Engineer: The target is shikimate kinase from Thermomicrobia: MKIALVGGCGSGKTTIAAELKRAGHDAYIVGQEHSEVRTLWAVRSPEAVVYLHVTLDAVRERRGEHWPGWLYKKQQQRLKNAYEAADVLVNTAEQTVEESVEAILAMFPGDGDHESSAD

The starting antibody Fv is: VH: QVQLQQSGAEVMKPGASVKISCKGTGYSFSLYSIEWVKQRPGHGLERIGEINLYYDTTNYNEKFRGKATFTADKSSKTAYMQLSSLTSEDSAVYYCARTLTPLVKFAYWGQGTSVTVSS VL: DVLMTQTPLSLPVSLGDQASISCRSSQSLVDKDGIKLLEWYLQKPGQSPKLLIYKASNRFSGVPDRFSGSGSGTDFTLKISRVEAEDLGVYYCFQNRHEPLTFGGGTKLEIK

In silico complex, binder last:
């Protein structure tokens, strides 16, 4: 399945995309947080959109304690349409990468997964 | 496992106010909206509105503006709906529900709270 | 307001029958991005409603594959390929495009 991953800086997009690829999905990252194009996430016509939420505190832990609050807020504004259109919402501050991947795969099983074990 | 636990049944007099609680467990409370739905016998299901805990905004069906008020306490993971100036037309079962995303309103439902307004 | 018309109002069936429920809206439920903002719910007797189908055709987690949704524009259909006793109850469609967001009037699936 073609899956667009969207989220702010420090949200874990790269790691989660890698795990979804291992499960057989065409998962890719969209730089929506850097774009004034409201629907950049839609350009490649993804079959699903996954929104990865990150808190300012988590960004500061991951990218540096002086990460600007104004930049975080600007990225959140750029992400609003993706949050609203997403098929799955993930809170990376409250979930491990494994839990996040499991939640996504429960909605969109990967290649070779046995459906009975998912539900 | 996502669960929404509502407060118990209420018997009220006309003109009073009632406050219904909805406690969410098993998910990131602040990432989603809590929706409120009214069901009267013979009137089907009627959406009252939502509180979006990600943006801290409320949206009401205009029919219920001034009748219903939404609040939430993120620390206790509890949303509230207050109904004011009760009349017999407010006698119904009221549900809370959690969104899947903003585009999918009622993914998980509370058990319902019966409100009876007797004169 | 968008009118949501469900047909039939009551659908008597025998177990194992195919069932088909229609939902029609007075305005298109397809948004500018092509997303079909139509949901299906089942309320069994004495229970809360449960989500079955979202975005017109996507089955929610745990919903059996005998349920299928289809349609676009103003016309949408829910099909049950082999009705089971646990499928009995009232089915509602819901539109999430035009404020105020509205349910259909319901279709009662019941035994003949």
């Amino acid at each position: 399945m073609k899956i667009a991953l969207v989220g702010g800086c420090g949200s874990g997009k790269t790691t989660i995309a890698a795990e979804l690829k291992r499960a057989g999905h065409d998962a890719y990252i969209v730089g929506q947080e850097h774009s004034e194009v409201r629907t950049l996430w839609a350009v490649r016509s993804p079959e699903a959109v996954v929104y990865l939420h990150v808190t300012l505190d988590a960004v500061r832990e991951r990218r540096g304690e002086h990460w600007p609050g104004w930049l975080y807020k600007k990225q959140q504004q750029r992400l609003k349409n993706a949050y609203e259109a997403a098929d799955v919402l993930v809170n990376t501050a409250e979930q491990t990468v494994e839990e996040s991947v499991e939640a996504i795969l429960a909605m969109f099983p990967g290649d070779g997964d046995h459906e009975s074990s998912a539900d | 496992q996502v669960q929404l636990q509502q407060s118990g049944a209420e018997v009220m007099k006309p003109g009073a106010s009632v406050k219904i609680s909805c406690k969410g467990t098993g998910y990131s409370f602040s990432l989603y909206s809590i929706e409120w739905v009214k069901q009267r016998p013979g009137h089907g299901l009627e959406r009252i509105g939502e509180i979006n805990l990600y943006y801290d905004t409320t949206n009401y069906n205009e029919k219920f503006r001034g009748k219903a008020t939404f609040t939430a306490d993120k620390s206790s993971k509890t949303a509230y709906m207050q109904l004011s100036s009760l009349t017999s037309e407010d006698s119904a079962v009221y549900y809370c529900a959690r969104t899947l995303t903003p585009l999918v309103k009622f993914a998980y439902w509370g058990q319902g709270t019966s409100v009876t307004v007797s004169s | 307001d968008v009118l949501m018309t469900q047909t039939p109002l009551s659908l008597p069936v025998s177990l194992g029958d195919q069932a088909s429920i229609s939902c029609r809206s007075s305005q298109s439920l397809v948004d500018k991005d092509g997303i079909k903002l139509l949901e299906w719910y089942l309320q069994k007797p004495g229970q809360s409603p449960k989500l079955l189908i979202y975005k017109a055709s996507n089955r929610f987690s745990g919903v059996p594959d005998r349920f299928s949704g289809s349609g676009s524009g103003t016309d949408f259909t829910l099909k049950i390929s082999r009705v089971e006793a646990e499928d009995l109850g009232v089915y509602y469609c819901f539109q999430n495009r035009h404020e105020p967001l509205t349910f259909g009037g319901g279709t009662k699936l019941e035994i003949k």

Analyst: All structures and binding effects here are predicted by computation rather than measured in a laboratory.

Engineer: With each chain numbered sequentially, H: and L: marking heavy and light, and target residues unprefixed, what does H:Y55L do?

Analyst: It gives a predicted gain and becomes the working design. This CDR-H2 tyrosine lies against K80 and Y83 on a target helix. Leucine keeps that contact and also reaches E84, although H:T101 loses touch with L89. The branched, nonpolar side chain may fit this stretch of helix more closely.

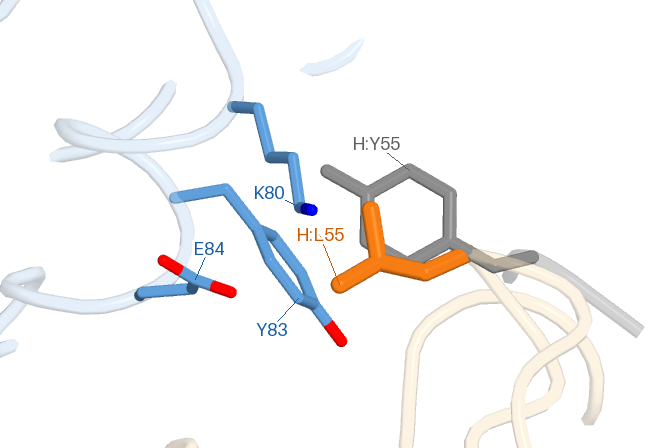
H:Y55L beside target K80, Y83 and E84, with the old side chain gray, the new one orange and target residues blue. Throughout, dashed lines are the polar contacts of just the one model drawn; the text goes by what most predictions agree on, which may be fewer bonds.

Engineer: What about H:L31G in CDR-H1?

Analyst: Predicted affinity falls sharply. The leucine rests against H53, L89 and N91 on the target's strands, while its backbone hydrogen-bonds to Y83. With glycine, no reliable binding arrangement emerges. Removing the side chain and loosening the backbone probably costs the loop an anchor.

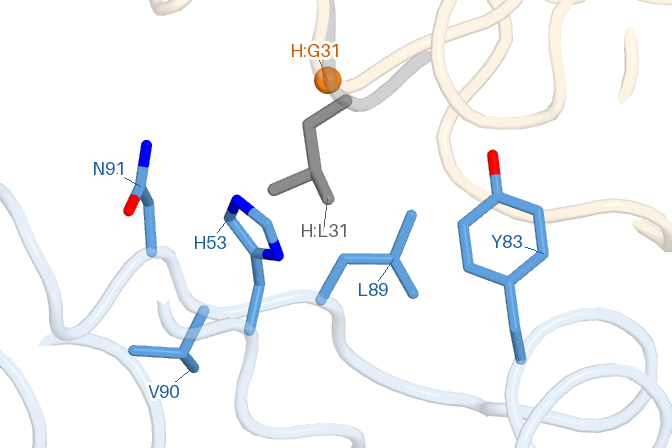
H:L31G, overlaid on the earlier pose, with target H53, Y83, L89, V90 and N91.

Engineer: And H:L55V?

Analyst: That is a large predicted loss. Leucine touches K80, Y83 and E84, but valine holds no stable contact and the antibody shifts position. Shorter and branched nearer the backbone, valine may be unable to reach the helix.

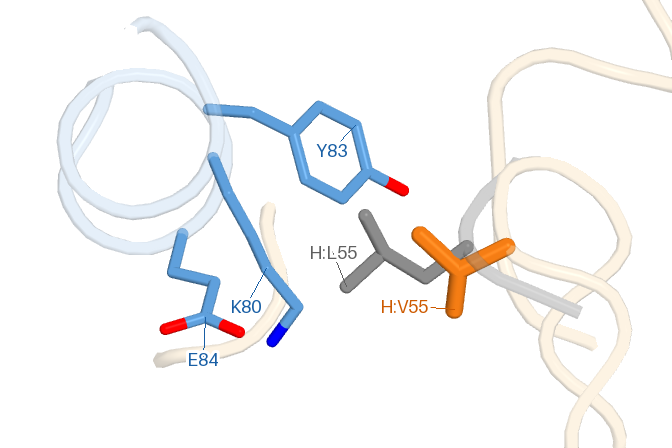
H:L55V near target K80, Y83 and E84.

Engineer: How does H:L55R compare with the working design?

Analyst: It is predicted to diminish binding greatly. Arginine retains leucine's contacts with K80 and Y83 and forms a salt bridge with E84, while H:Y32 gains a hydrogen bond to the L89 backbone. These contacts don't explain the loss, though placing a positive charge near K80 could be costly.

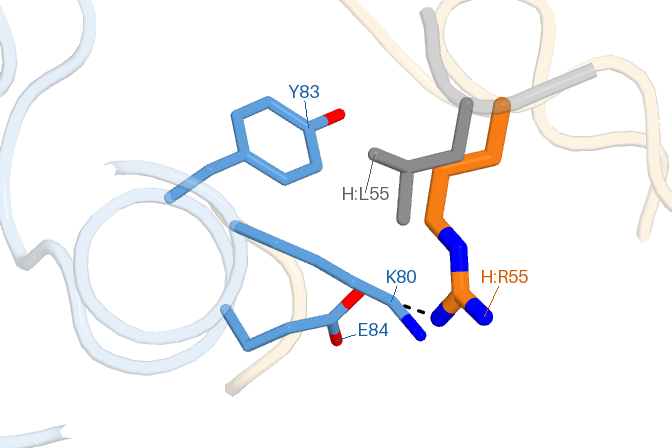
H:L55R with target K80, Y83 and E84.

Engineer: What happens next door with H:Y54R?

Analyst: Predicted affinity drops steeply. The tyrosine hydrogen-bonds to Y51, H53 and Q76, and nestles against Y51, H53 and Y83. Arginine keeps the bonds to Y51 and Q76 and still touches Y83, but loses H53 and the close fit against Y51. This aromatic patch seems to suit a hydrophobic side chain better than a charged one.

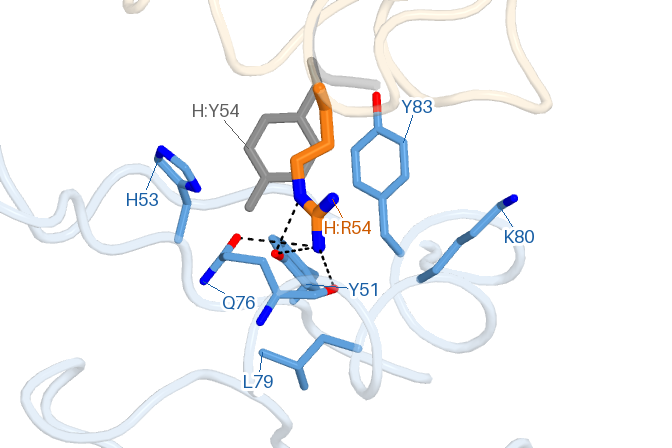
H:Y54R among target Y51, H53, Q76, L79, K80 and Y83.

Engineer: In CDR-H3, what does H:T101S do?

Analyst: Predicted binding is essentially unchanged, so threonine stays. Serine preserves the hydrogen bond to the A86 backbone and the contact with D87, but no longer sits snugly against A86. Meanwhile, H:Y32 bonds to the L89 backbone and H:P102 touches L89, perhaps offsetting the missing methyl group.

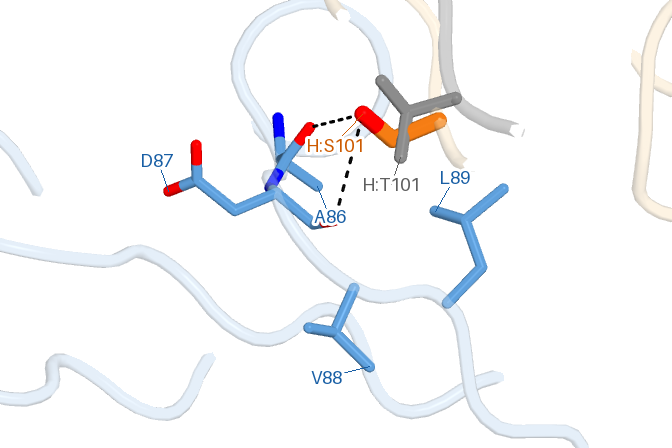
H:T101S beside target A86, D87, V88 and L89.

Engineer: Suppose a variant combines H:Y54F, H:L55Y and H:L103Y.

Analyst: The combination is a predicted loss. Without the hydroxyl, H:F54 makes no hydrogen bonds and touches only H53 and Y83. H:Y55 gives up E84, while H:Y103 keeps A85 and adds contact with E84, including a bond between backbones. The pose also moves, and L:K32 ends up near the similarly charged R38. No single edit can be blamed.

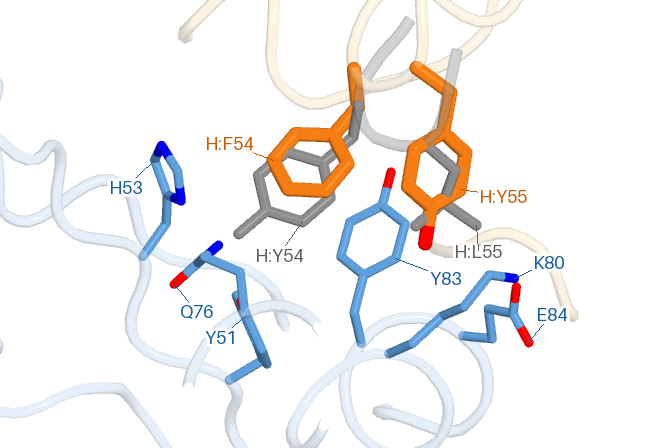
H:Y54F and H:L55Y with target Y51, H53, Q76, K80, Y83 and E84.

Engineer: What about H:Y32D, H:L55F and H:T101N together?

Analyst: They bring a large predicted loss, and the complex cannot be placed with confidence. In the working design, H:Y32 leans on L89, H:L55 on the helix, and H:T101 on A86 and D87. Replacing an aromatic ring with a charge beside hydrophobic L89 is one plausible cause, but the edits can't be separated.

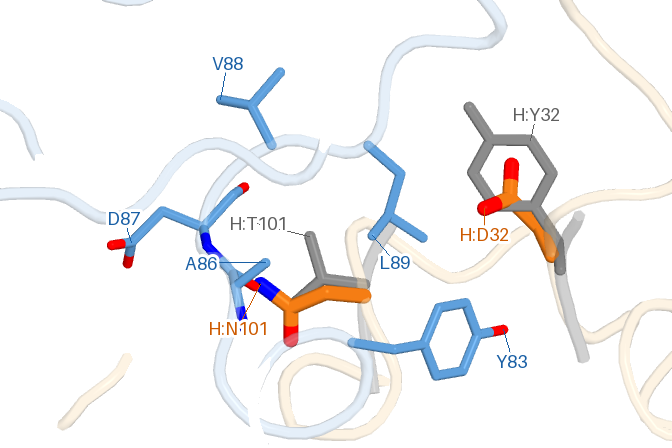
H:T101N and H:Y32D with target Y83, A86, D87, V88 and L89.

Engineer: How does H:P102Y fare?

Analyst: Predicted affinity rises, and this variant becomes the working design. Tyrosine meets the same residues as the CDR-H3 proline, Y83 and E84, possibly covering them more broadly with its larger ring. The gain comes even though H:L55 loses E84 and H:T101 loses its hydrogen bond to the A86 backbone.

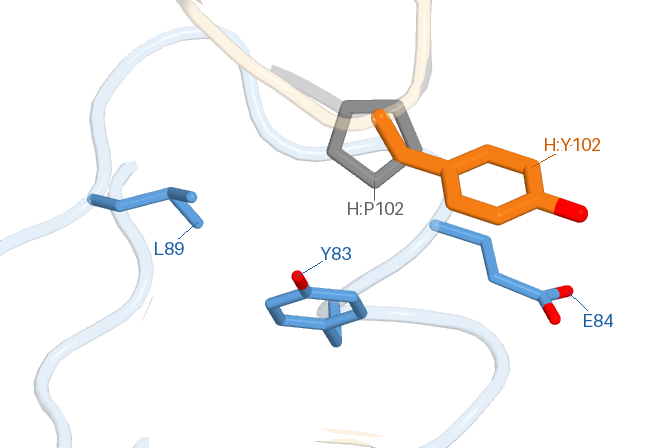
H:P102Y near target Y83, E84 and L89.

Engineer: And a variant with H:Y54L, H:L55Y and H:T101V?

Analyst: It is predicted to boost binding, so all three edits enter the working design. H:L54 gives up tyrosine's hydrogen bonds and H53 but stays against Y51 and Y83. The restored H:Y55 retains K80 and Y83, reaches Q76, and hydrogen-bonds to the Q76 and K80 backbones. H:V101 adds V88 to its contacts with A86 and D87, and H:N52 now bonds to Y83.

Credit belongs to the set. Leucine beat tyrosine at heavy position 55 earlier, so the preference there may depend on its neighbors.

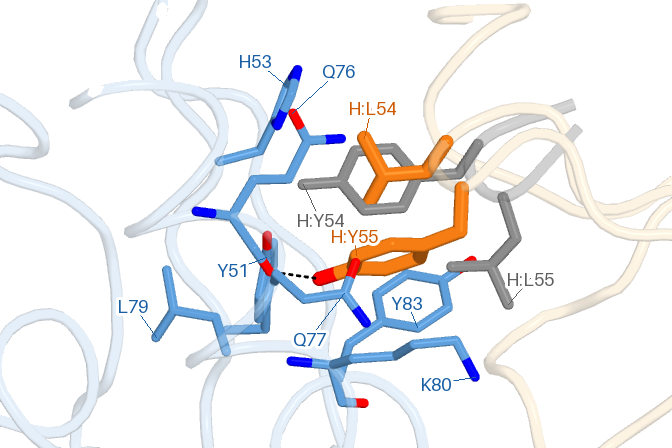
H:Y54L and H:L55Y among target Y51, H53, Q76, Q77, L79, K80 and Y83.

Engineer: What comes of H:L31F, H:N52D and H:Y102F?

Analyst: Predicted affinity falls. H:F31 keeps leucine's strand contacts and adds V90, but loses the backbone bond to Y83. H:D52 still bonds to Y83 and now presses against it, while H:F102 retains Y83 and E84. Nearby, H:L54 trades Y51 for H53, H:Y55 swaps its K80 backbone bond for one to Y51, and H:S28 sits less closely against N91. This rearrangement may be the cost, though no edit is isolated.

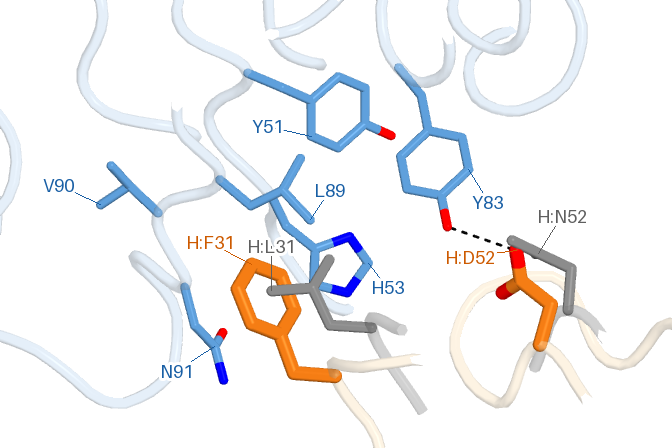
H:L31F and H:N52D with target Y51, H53, Y83, L89, V90 and N91.

Engineer: In the light-chain framework, what does L:Y54H do?

Analyst: Predicted binding stays about level, and the edit isn't kept. Tyrosine only grazes M107, and histidine makes no lasting contact, so this position probably contributes little.

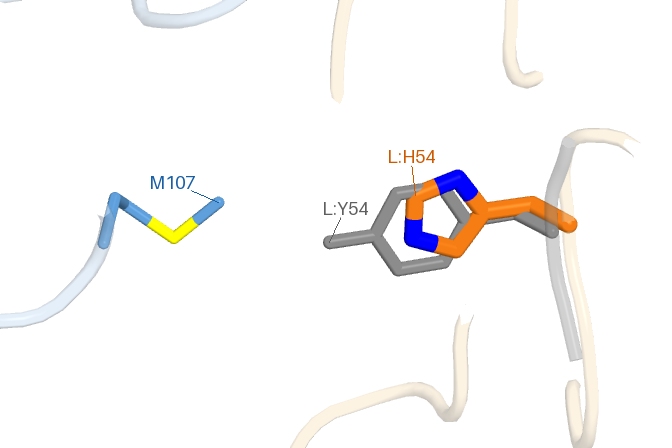
L:Y54H near target M107.

Engineer: And H:V101L?

Analyst: That is a predicted loss. Valine touches A86, D87 and V88, whereas leucine reaches L89 and lets go of A86. Since serine, threonine and valine all appear tolerated, a compact side chain may fit this loop best.

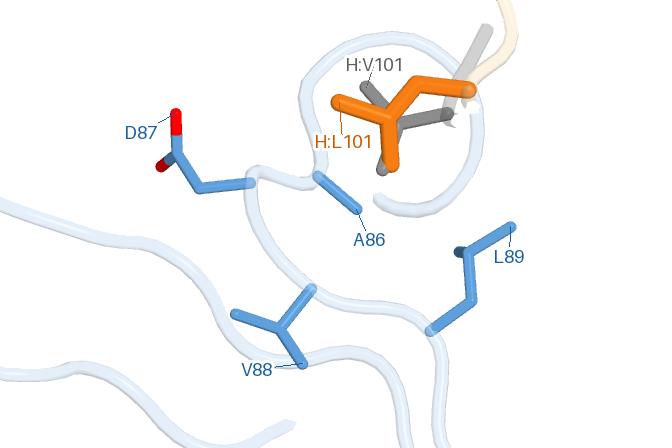
H:V101L beside target A86, D87, V88 and L89.

Engineer: What about H:S28I, H:S33F and H:Y102F?

Analyst: Together they are predicted to diminish binding substantially. In CDR-H1, isoleucine touches N91 and E94 but cannot make serine's hydrogen bonds to them. H:F33 leans on Y83, which serine only brushed, while H:F102 loses Y83 and keeps E84. H:N52 also loses its bond to Y83, and H:L54 leaves Y51. Lost polar contacts and crowding around Y83 could both contribute.

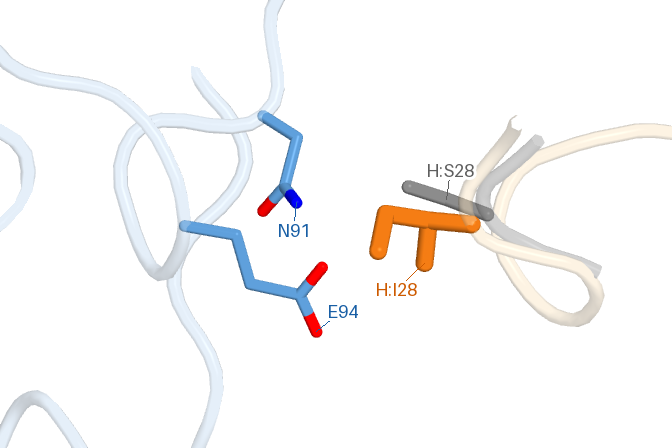
H:S28I with target N91 and E94.

Engineer: How do H:S28Y, H:Y55D and H:Y102N fare together?

Analyst: Predicted affinity falls a long way. H:Y28 touches H53, N91 and E94 without serine's hydrogen bonds. H:D55 forms a salt bridge with K80 but gives up tyrosine's backbone bonds and broad helix contact. H:N102 bonds to the E84 backbone yet leaves Y83. Again, H:N52 loses its Y83 bond and H:L54 loses Y51. The new polar links apparently don't make up for all this, though each edit's share is unknown.

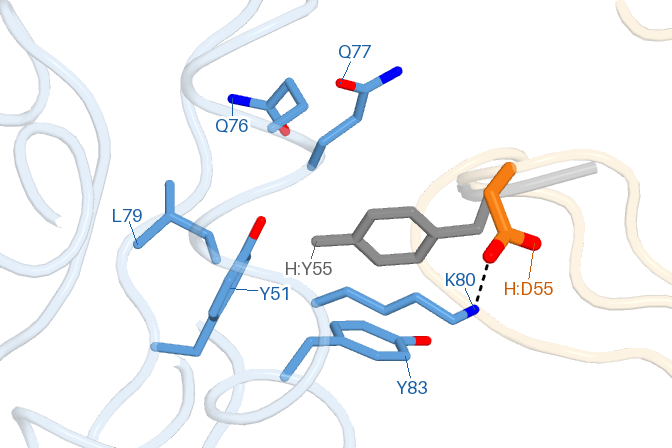
H:Y55D among target Y51, Q76, Q77, L79, K80 and Y83.

Engineer: Which design comes out best overall?

Analyst: The working design carrying H:Y54L, H:T101V and H:P102Y, with heavy position 55 back at tyrosine. It shows a large predicted gain over the start and a confidently modelled interface.

Its sequence is: VH: QVQLQQSGAEVMKPGASVKISCKGTGYSFSLYSIEWVKQRPGHGLERIGEINLLYDTTNYNEKFRGKATFTADKSSKTAYMQLSSLTSEDSAVYYCARTLVYLVKFAYWGQGTSVTVSS VL: DVLMTQTPLSLPVSLGDQASISCRSSQSLVDKDGIKLLEWYLQKPGQSPKLLIYKASNRFSGVPDRFSGSGSGTDFTLKISRVEAEDLGVYYCFQNRHEPLTFGGGTKLEIK

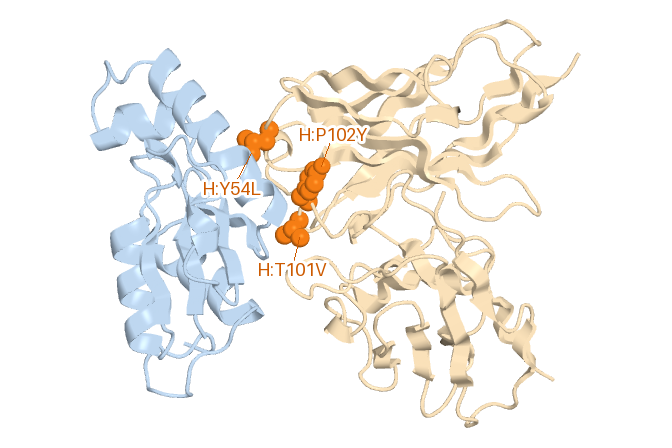
The whole final complex, with the target pale blue, the binder pale orange and side chains that differ from the start as orange spheres.

Engineer: So what does this target want from a binder?

Analyst: The predictions favor surrounding Y83 with the heavy-chain loops: hydrophobic H:L54 toward Y51, H:Y55 along the helix at Q76 and K80, aromatic H:Y102 toward E84, and H:N52 supplying a hydrogen bond. On the strands, they favor H:L31 as an anchor and compact, nonpolar H:V101 beside A86, D87 and V88. The best design also keeps H:Y32 against L89, small polar H:S28 bonded to N91 and E94, and L:K55 in a salt bridge with D87.

They disfavor glycine at heavy position 31, arginine at 54 or 55, valine at 55 and leucine at 101. Bulky replacements for H:S28 also look unpromising, though they appear only alongside other edits. At heavy position 55, the predictions favor uncharged contact along the helix over a new salt bridge.